Redesigning a nanobody against a molybdopterin-guanine dinucleotide biosynthesis protein A-like protein

The target is a bacterial molybdopterin-guanine dinucleotide biosynthesis protein A-like protein.

Target sequence: MLKDITSVQPLENYQLHLKFEDNQEGVVDISQLIEFTGIFAPLQDLTYFNQVKLNPEWGTIYWENGADLDPDVLYCIVTNQIISTYEKASFR

Starting nanobody, numbered sequentially along the chain: EVQLVESGGGLVQPGGSLRLSCAASGYTFGTYIMGWYRQAPGKGREFVAAILYGGTAGYADSVKGRFTISRDNSKNTVYLQMNSLRAEDTAVYYCAAISVSRSISTYWGQGTQVTVSS

Predicted starting complex, target first:
């Protein structure tokens, strides 16, 4: 399942409002998704976190340092389908 | 670099309970979604449950209400509590560390056998 992100808007704290190409949308708390370590460590700074970018050509979100989040993971979280998509990813 | 070792499988009677554990070794445990999958003889691997870093969990419909996934981020360990076990739960259970990024690998454990039989 490949669903492009078409809109990202930072909200309060570590929340992002996301829209997808199929018109699904929702809010994800990124601090509940991952620990801010390694390449994600700068995201602990909310000013930096809020500088998230959308690559409209690839349908992905990322930060200047190269950190990215898989749009399929985010889609599953937004739509409460977090698990069925991973069966396909697991066979790689 | 993540290595996953499952334990806690065994033989149990229908209606019984088991608790599976998965110990992860690797410095970035908190950047993975942790999950359990299972594979019965002659069948494909199927999703059982997954849990986010912050504790939000999801389940396959076939196990909702009977299985509970949990994680202890301080011990790099994920658990699957399996209650009211049925014969159809018989399978090899695999732990997975599922990447949240396209550039980071997903890892699998070796599996632990669960057999539900009278």

All structures and binding effects described here are computed, not measured.

1. The first variant is Gly30Asp, in CDR1, where the glycine makes a backbone hydrogen bond with target Glu35. The modelled interface deteriorates. Asp30 keeps that bond but puts its carboxylate beside the glutamate's, so repulsion is a likely cause. Binder Arg102 also loses its salt bridge to target Asp70.

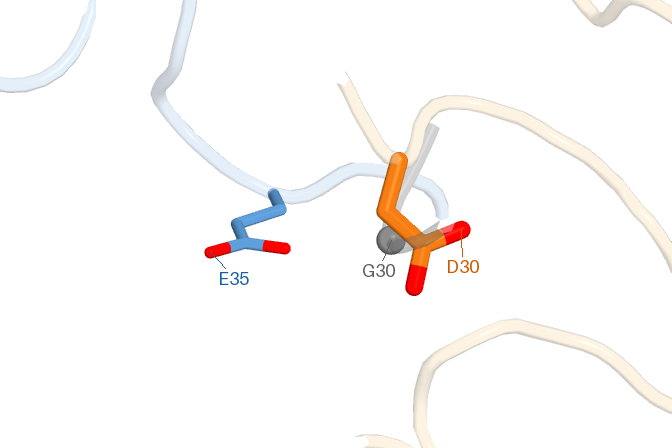
Gly30Asp beside target Glu35, with the old side chain gray, the new one orange and the target blue. Each close-up shows one of several predicted models, with close polar atoms joined by dashes; the text goes by what most predictions agree on, which may be fewer bonds.

2. Gly30Ser comes with Leu52Pro and Tyr53Asp in CDR2. Gly30 bonds to target Glu35, Leu52 grazes target Gln32, Leu33 and Ile77, and Tyr53 lies against target Ile34 and Glu35. The combination is predicted to impair binding severely. No reliable pose emerges, so contacts cannot explain it, though proline may distort the loop and aspartate may repel target Glu35.

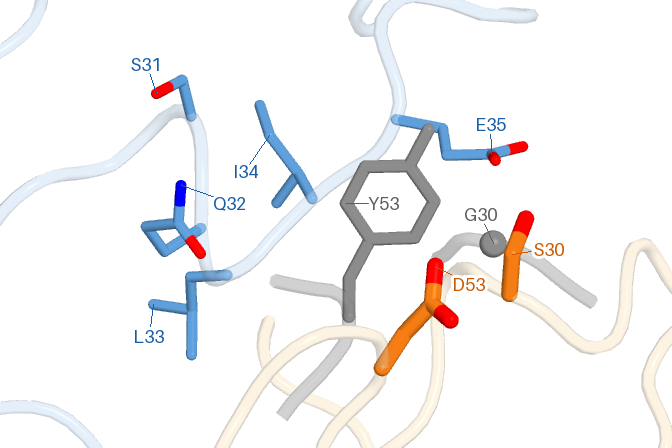
Tyr53Asp and Gly30Ser beside target residues Ser31 to Glu35.

3. Tyr59Leu changes a CDR2 residue with no lasting target contact. The modelled interface improves, and this variant becomes the incumbent, the best design so far. Leu59 makes no steady contact either. Binder Arg102 gains packing against target Thr60, but the contacts offer no direct explanation.

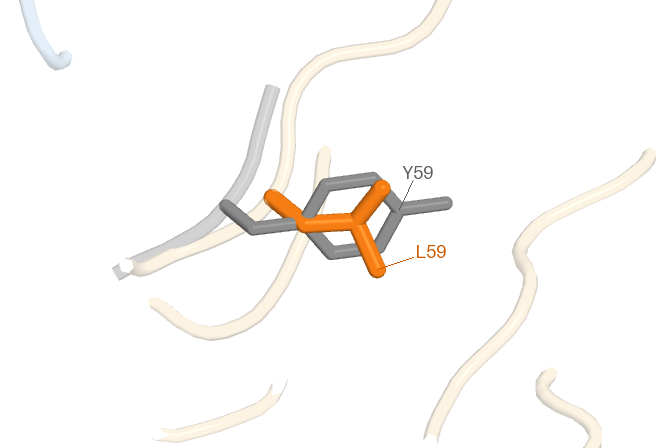
Tyr59Leu, with no target residue near enough to draw.

4. Next come Leu52Lys, Tyr53Gly and Ser103Thr. Leu52 rests on target Leu33, Tyr53 makes backbone bonds with target Gln32 and Leu33 while covering Ile34 and Glu35, and Ser103 in CDR3 brushes target Asp68. The variant is predicted to destabilize the complex greatly. The binder cannot be placed with confidence, plausibly because the aromatic ring is gone and a charge now faces a hydrophobic patch.

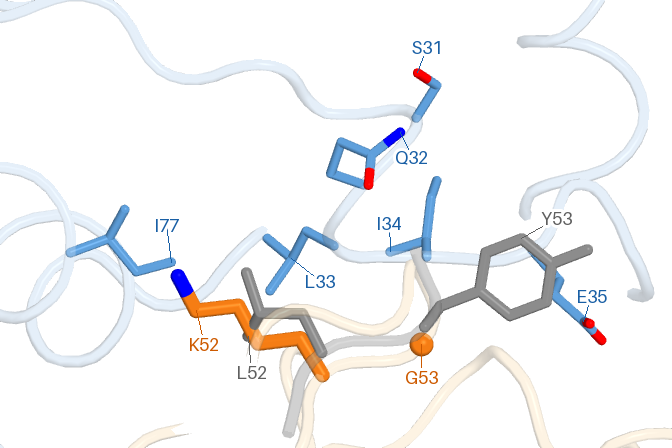
Tyr53Gly and Leu52Lys near target Ser31 to Glu35 and Ile77.

5. Ser103Lys alone replaces the serine that just reaches target Asp68. Predicted binding is essentially unchanged, and the incumbent stays. Lys103 lies against that aspartate and bonds to the backbone of target Gly66, but binder Tyr37 loses a hydrogen bond to target Ile83, so gains and losses may cancel.

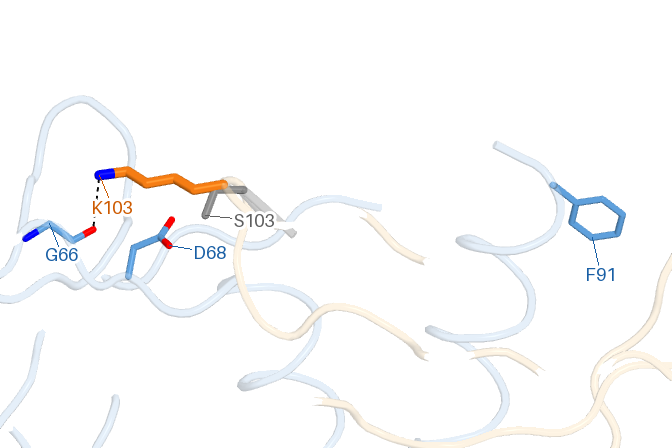
Ser103Lys with target Gly66, Asp68 and Phe91.

6. This variant combines Thr31Ile, Gly54Ser, Arg102Tyr and Thr106Asp. Thr31 touches target Phe40, Gly54 shares a backbone bond with target Gln32, Arg102 spans target Thr60, Asp70 and Pro71, and Thr106 has no steady partner. The modelled interface deteriorates. Asp106 forms a salt bridge with target Lys88, but Tyr102 leaves target Thr60 and Pro71. Binder Ile33 and Val100 also lose hydrophobic packing, which may outweigh the new contacts.

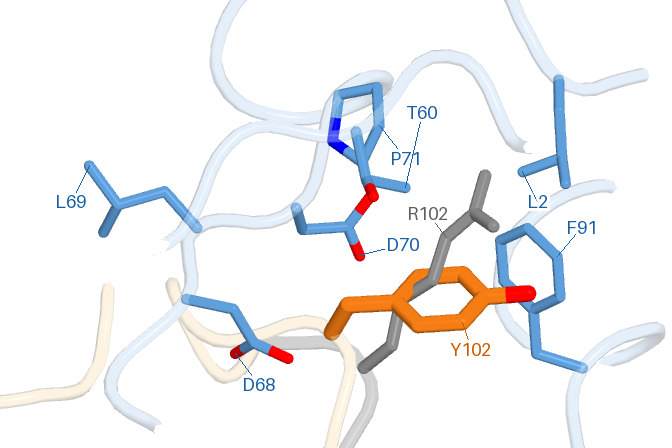
Arg102Tyr among target Leu2, Thr60, Asp68, Asp70 and Pro71.

7. Leu52Ile, Ile104Met and Thr106Asp are made together. Leu52 contacts target Leu33, Ile104 scarcely reaches target Phe40, and Thr106 is unengaged. The set is predicted to improve binding and joins the incumbent. Ile52 meets both Gln32 and Leu33 of the target, and Met104 settles against target Phe40, while Asp106 only skims target Lys88. Better hydrophobic fit is the likely reason, though no single replacement can be credited.

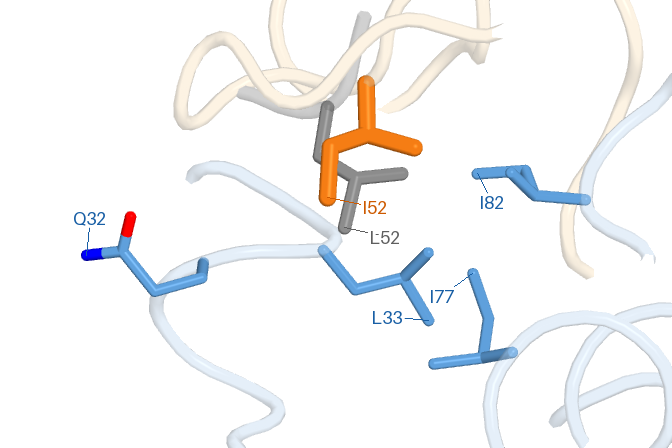
Leu52Ile with target Gln32, Leu33, Ile77 and Ile82.

8. Gly30Ile, Ala50Leu and Arg102Ile alter the glycine bonded to target Glu35, an alanine without steady contact, and the arginine paired with target Asp70. The modelled interface deteriorates sharply. The binder shifts, and neither Ile30 nor Leu50 holds the target. Ile102 packs broadly but cannot form a salt bridge, so the loss of both polar anchors probably matters.

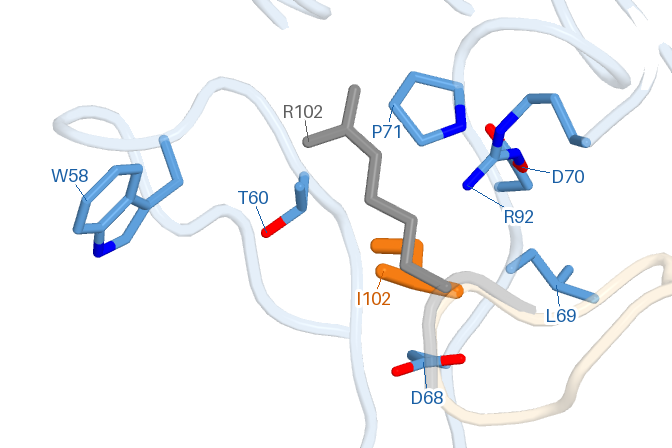
Arg102Ile near target Thr60 and Asp68 to Pro71.

9. The next replacements are Gly30Glu, Tyr53His and Arg102Met. Gly30 and Tyr53 make backbone bonds with target Glu35 and Leu33, respectively, and Arg102 pairs with target Asp70. Binding is predicted to be strongly impaired. All three new residues still touch the target, but those bonds and the salt bridge disappear, suggesting that packing alone is no substitute.

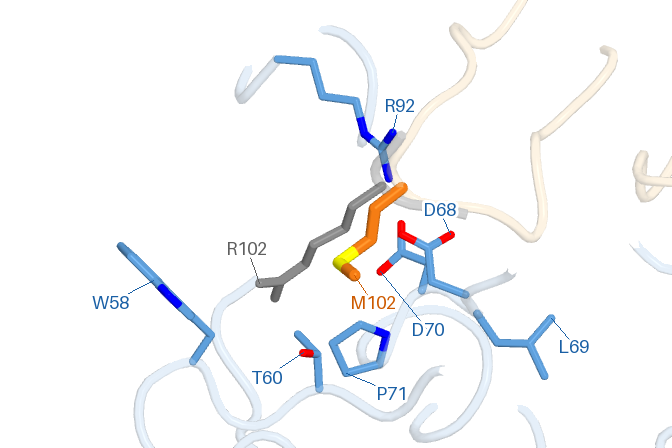
Arg102Met near target Thr60, Asp68, Asp70 and Pro71.

10. Thr31Ile, Tyr53Ile, Gly54Asn and Ser103Tyr replace a residue resting on target Phe40 and three that hydrogen-bond to target Leu33, Gln32 and Asp68, in that order. The complex is predicted to be much less stable. Asn54 still bonds to target Gln32, but the other two bonds go, and Ile31 hardly meets target Phe40. Binder Ile33 and Ile52 also release target Leu33, so the damage is probably shared.

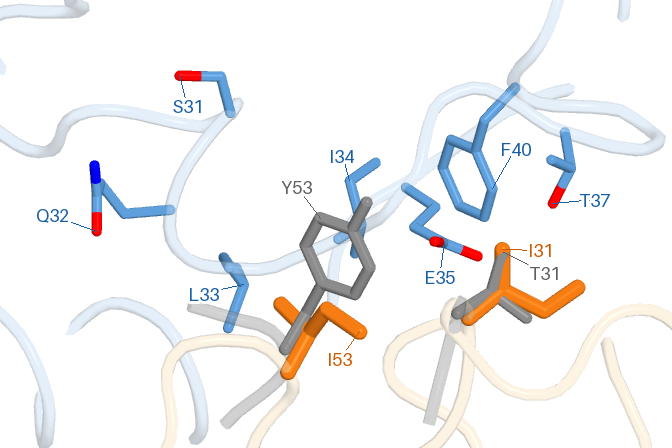
Tyr53Ile and Thr31Ile with target Ser31 to Glu35, Thr37 and Phe40.

11. Tyr27His, Gly30Pro and Thr31Ile all fall in CDR1. Tyr27 has no steady partner, Gly30 bonds to target Glu35, and Thr31 leans on target Phe40. The modelled interface deteriorates greatly. Ile31 packs against target Ile34 and Phe40, but the bond at position 30 is lost, perhaps because proline has no amide hydrogen. Binder Tyr53 loses its bond to target Leu33 as well.

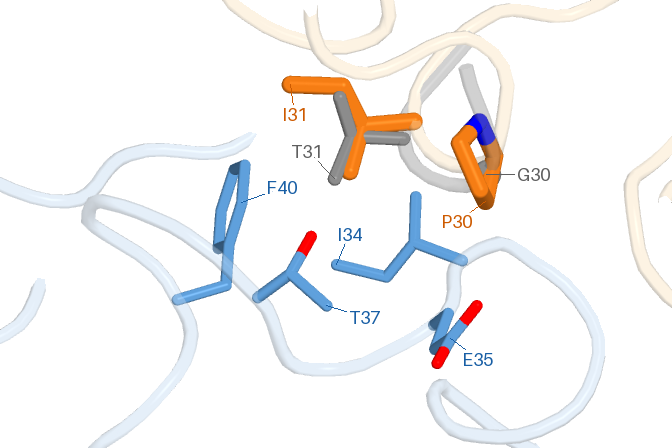
Thr31Ile and Gly30Pro beside target Ile34, Glu35, Thr37 and Phe40.

12. Thr31Ile and Tyr53Ile now accompany Ile98Phe and Arg102Lys. On the target, the old residues contact Phe40, Leu33 to Glu35, Lys88, and the patch around Asp70, respectively. This is predicted to impair binding heavily. The pose moves, Phe98 meets target Thr85, and Lys102 makes no salt bridge despite its charge. Binder Val100 comes off target Ile34 and Phe40, suggesting a poorer fit overall.

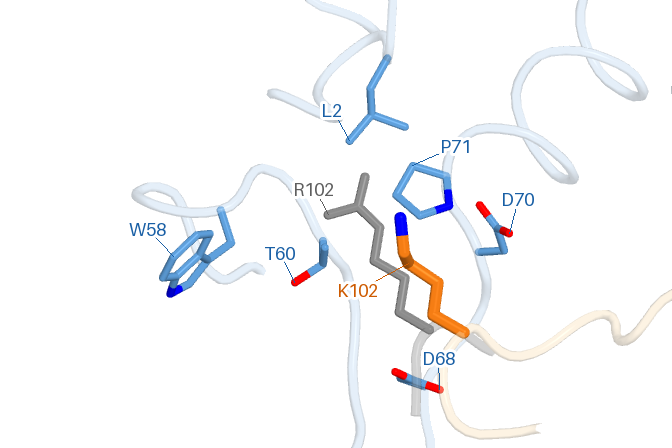
Arg102Lys with target Thr60, Asp68, Asp70 and Pro71.

13. Ile33Gln, Tyr53Ile and Gly54Asp follow. Binder Ile33 sits against target Leu33 and Ile83, while Tyr53 and Gly54 bond to the target backbone at Leu33 and Gln32. The modelled interface deteriorates severely. The binder is displaced, with Gln33 bonding to the backbone of target Ile83. Binder positions 30, 53 and 54 all lose their backbone bonds, which likely accounts for much of the decline.

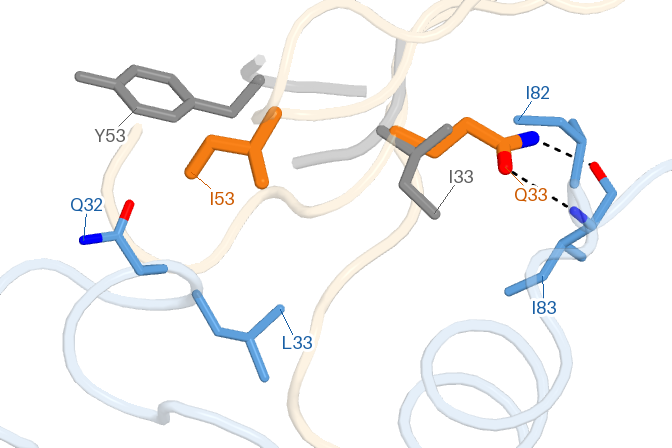
Tyr53Ile and Ile33Gln near target Gln32, Leu33, Ile82 and Ile83, with the old binder laid onto the new pose.

14. Tyr53Ile alone replaces the residue that covers target Ile34 and Glu35 and bonds to the backbone of target Leu33. It is predicted to destabilize the complex greatly. Ile53 still packs along this stretch, but the bond is gone, binder Ile52 leaves target Leu33, and binder Val100 leaves target Ile34. The tyrosine ring seems to seat the loop in a way that a branched side chain cannot.

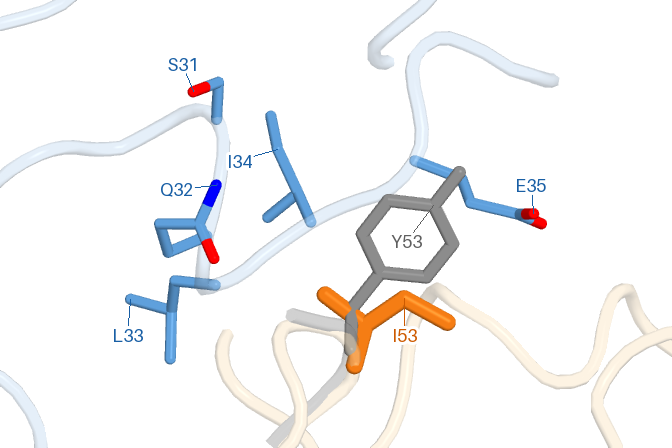
Tyr53Ile against target Ser31 to Glu35.

15. Ser103Arg replaces a serine that now hydrogen-bonds to target Asp68. The modelled interface holds about level, and the incumbent is kept. Arg103 lies against the aspartate without a salt bridge, apparently an even trade for the lost bond.

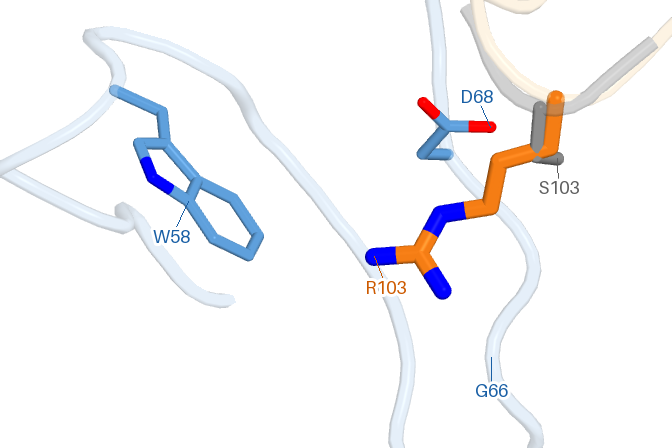
Ser103Arg with target Trp58, Gly66 and Asp68.

16. The reversions Ile52Leu and Met104Ile come with Gly54Ser. Ile52 contacts target Gln32 and Leu33, Met104 contacts target Phe40, and Gly54 bonds to target Gln32. Binding is predicted to be greatly impaired. Ser54 adds hydrogen bonds to that glutamine, but Leu52 makes only glancing contact, Ile104 has no steady partner, and binder Tyr53 loses its backbone bond. The extra bonds apparently cannot repay these losses.

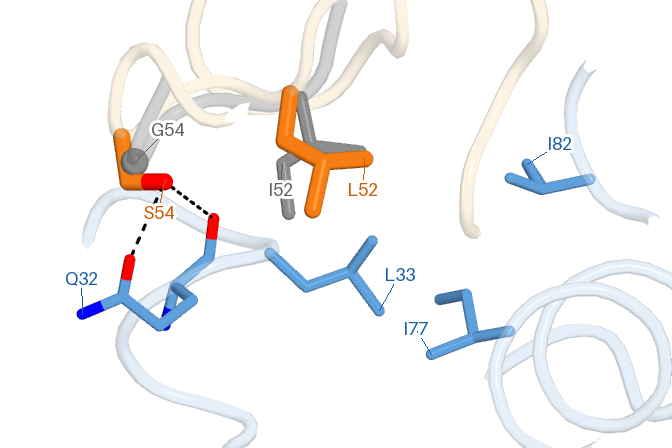
Ile52Leu and Gly54Ser near target Gln32, Leu33, Ile77 and Ile82.

17. This variant carries Thr28Gln, Gly58Tyr, Ser103Arg and Asp106Gly. Thr28 grazes target Thr37 and Gly38, Gly58 has no steady contact, Ser103 bonds to target Asp68, and Asp106 skims target Lys88. The set is predicted to stabilize the complex and gives the new incumbent. In a shifted pose, Gln28 bonds to target Thr37, Tyr58 covers target Ile77 and Ile83, Arg103 bonds to the backbone of target Gly66, and binder Trp108 meets target Ala89. Since Ser103Arg alone was neutral, the gain probably needs at least one of the other replacements.

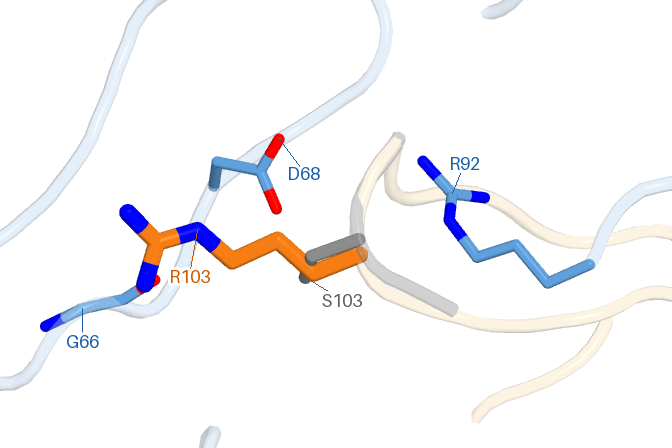
Ser103Arg with target Gly66, Asp68 and Arg92.

18. Gln28Thr, Ile52Leu, Met104Glu and Gly106Ser are introduced together. Gln28 bonds to target Thr37, Ile52 meets target Gln32 and Leu33, Met104 rests on target Phe40, and Gly106 brushes target Lys88 and Ala89. The modelled interface deteriorates. Ser106 gains a backbone bond with target Ser90, but the other three positions lose their firm contacts. Glutamate is probably a poor partner for the phenylalanine ring.

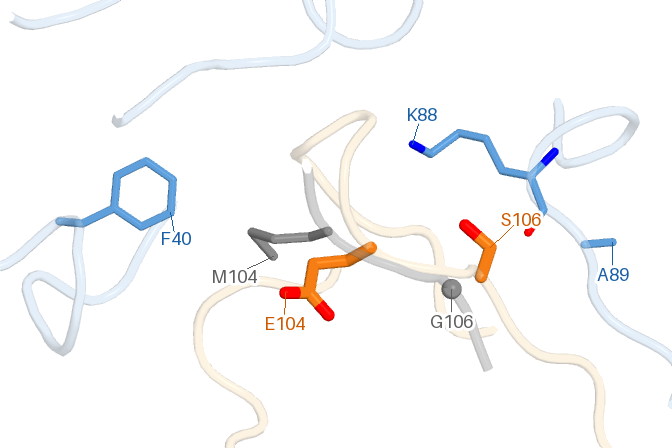
Gly106Ser and Met104Glu near target Phe40, Lys88 and Ala89.

19. Tyr53Thr, Tyr58Asn, Ser101Arg and Tyr107His make up this variant. Tyr53 holds target Leu33 to Glu35, Tyr58 covers target Ile77 and Ile83, Ser101 bonds to target Asp68, and Tyr107 just reaches target Ala89. The changes are predicted to impair binding severely. The pose moves and Arg101 forms a salt bridge with target Asp68, but the packing at positions 53 and 58 is lost, which likely costs more.

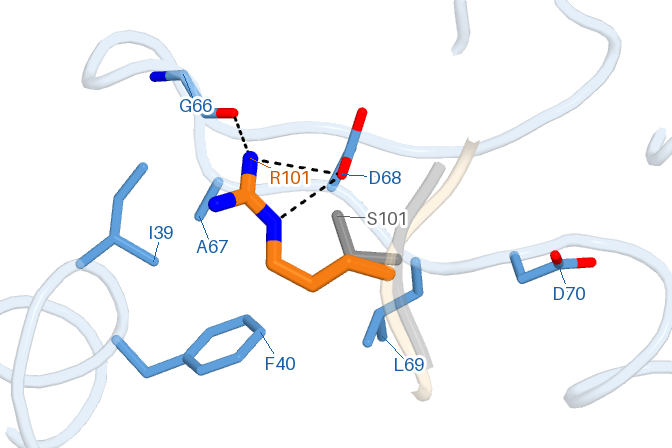
Ser101Arg among target Ile39, Phe40 and Gly66 to Asp70.

The best design is variant 17, whose interface is modelled with confidence and which is predicted to bind far better than the starting nanobody. It carries Thr28Gln, Leu52Ile, Gly58Tyr, Tyr59Leu, Ser103Arg, Ile104Met and Thr106Gly.

Final sequence: EVQLVESGGGLVQPGGSLRLSCAASGYQFGTYIMGWYRQAPGKGREFVAAIIYGGTAYLADSVKGRFTISRDNSKNTVYLQMNSLRAEDTAVYYCAAISVSRRMSGYWGQGTQVTVSS

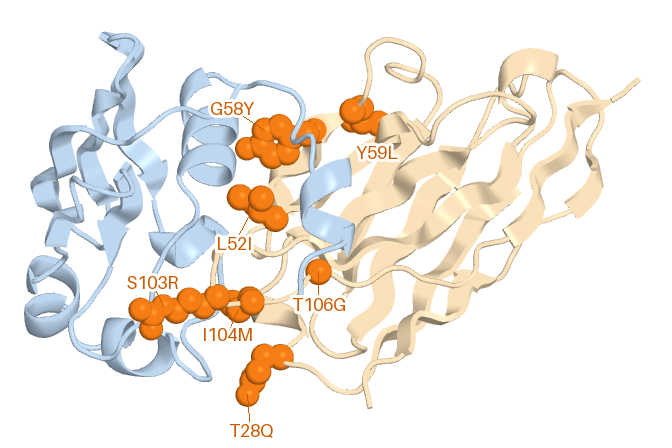
The whole final complex, with the target pale blue, the binder pale orange and the side chains that differ from the start as orange spheres.

The predictions favor a binder that pairs with the target backbone at Gln32, Leu33 and Glu35, through Gly54, Tyr53 and Gly30. Single replacements support tyrosine over isoleucine at 53 and glycine over aspartate at 30, and every other variant altering these three positions also fares worse. In CDR3, the models favor Val100 against target Ile34, Phe40 and Leu69, Ser101 bonded to target Asp68, and Arg102 paired with target Asp70, though Val100 was never varied and the other two only in combinations.

Around this core, the preferred designs add hydrophobic cover: Ile52 on target Leu33, Met104 on target Phe40, and Tyr58 on target Ile77 and Ile83. These, like the polar Gln28 at target Thr37, arrived in groups, so their individual worth is uncertain. Binder Thr31, Ile33 and Ile98 and framework Tyr37, Phe47 and Trp108 complete the footprint. Leu59 is favored without any steady contact, and position 103 accepts serine, lysine or arginine about equally.

The predictions argue against placing an acid beside target Glu35, putting charged or small polar residues where the binder covers hydrophobic surface, and giving up backbone pairing or packing for an extra hydrogen bond or salt bridge.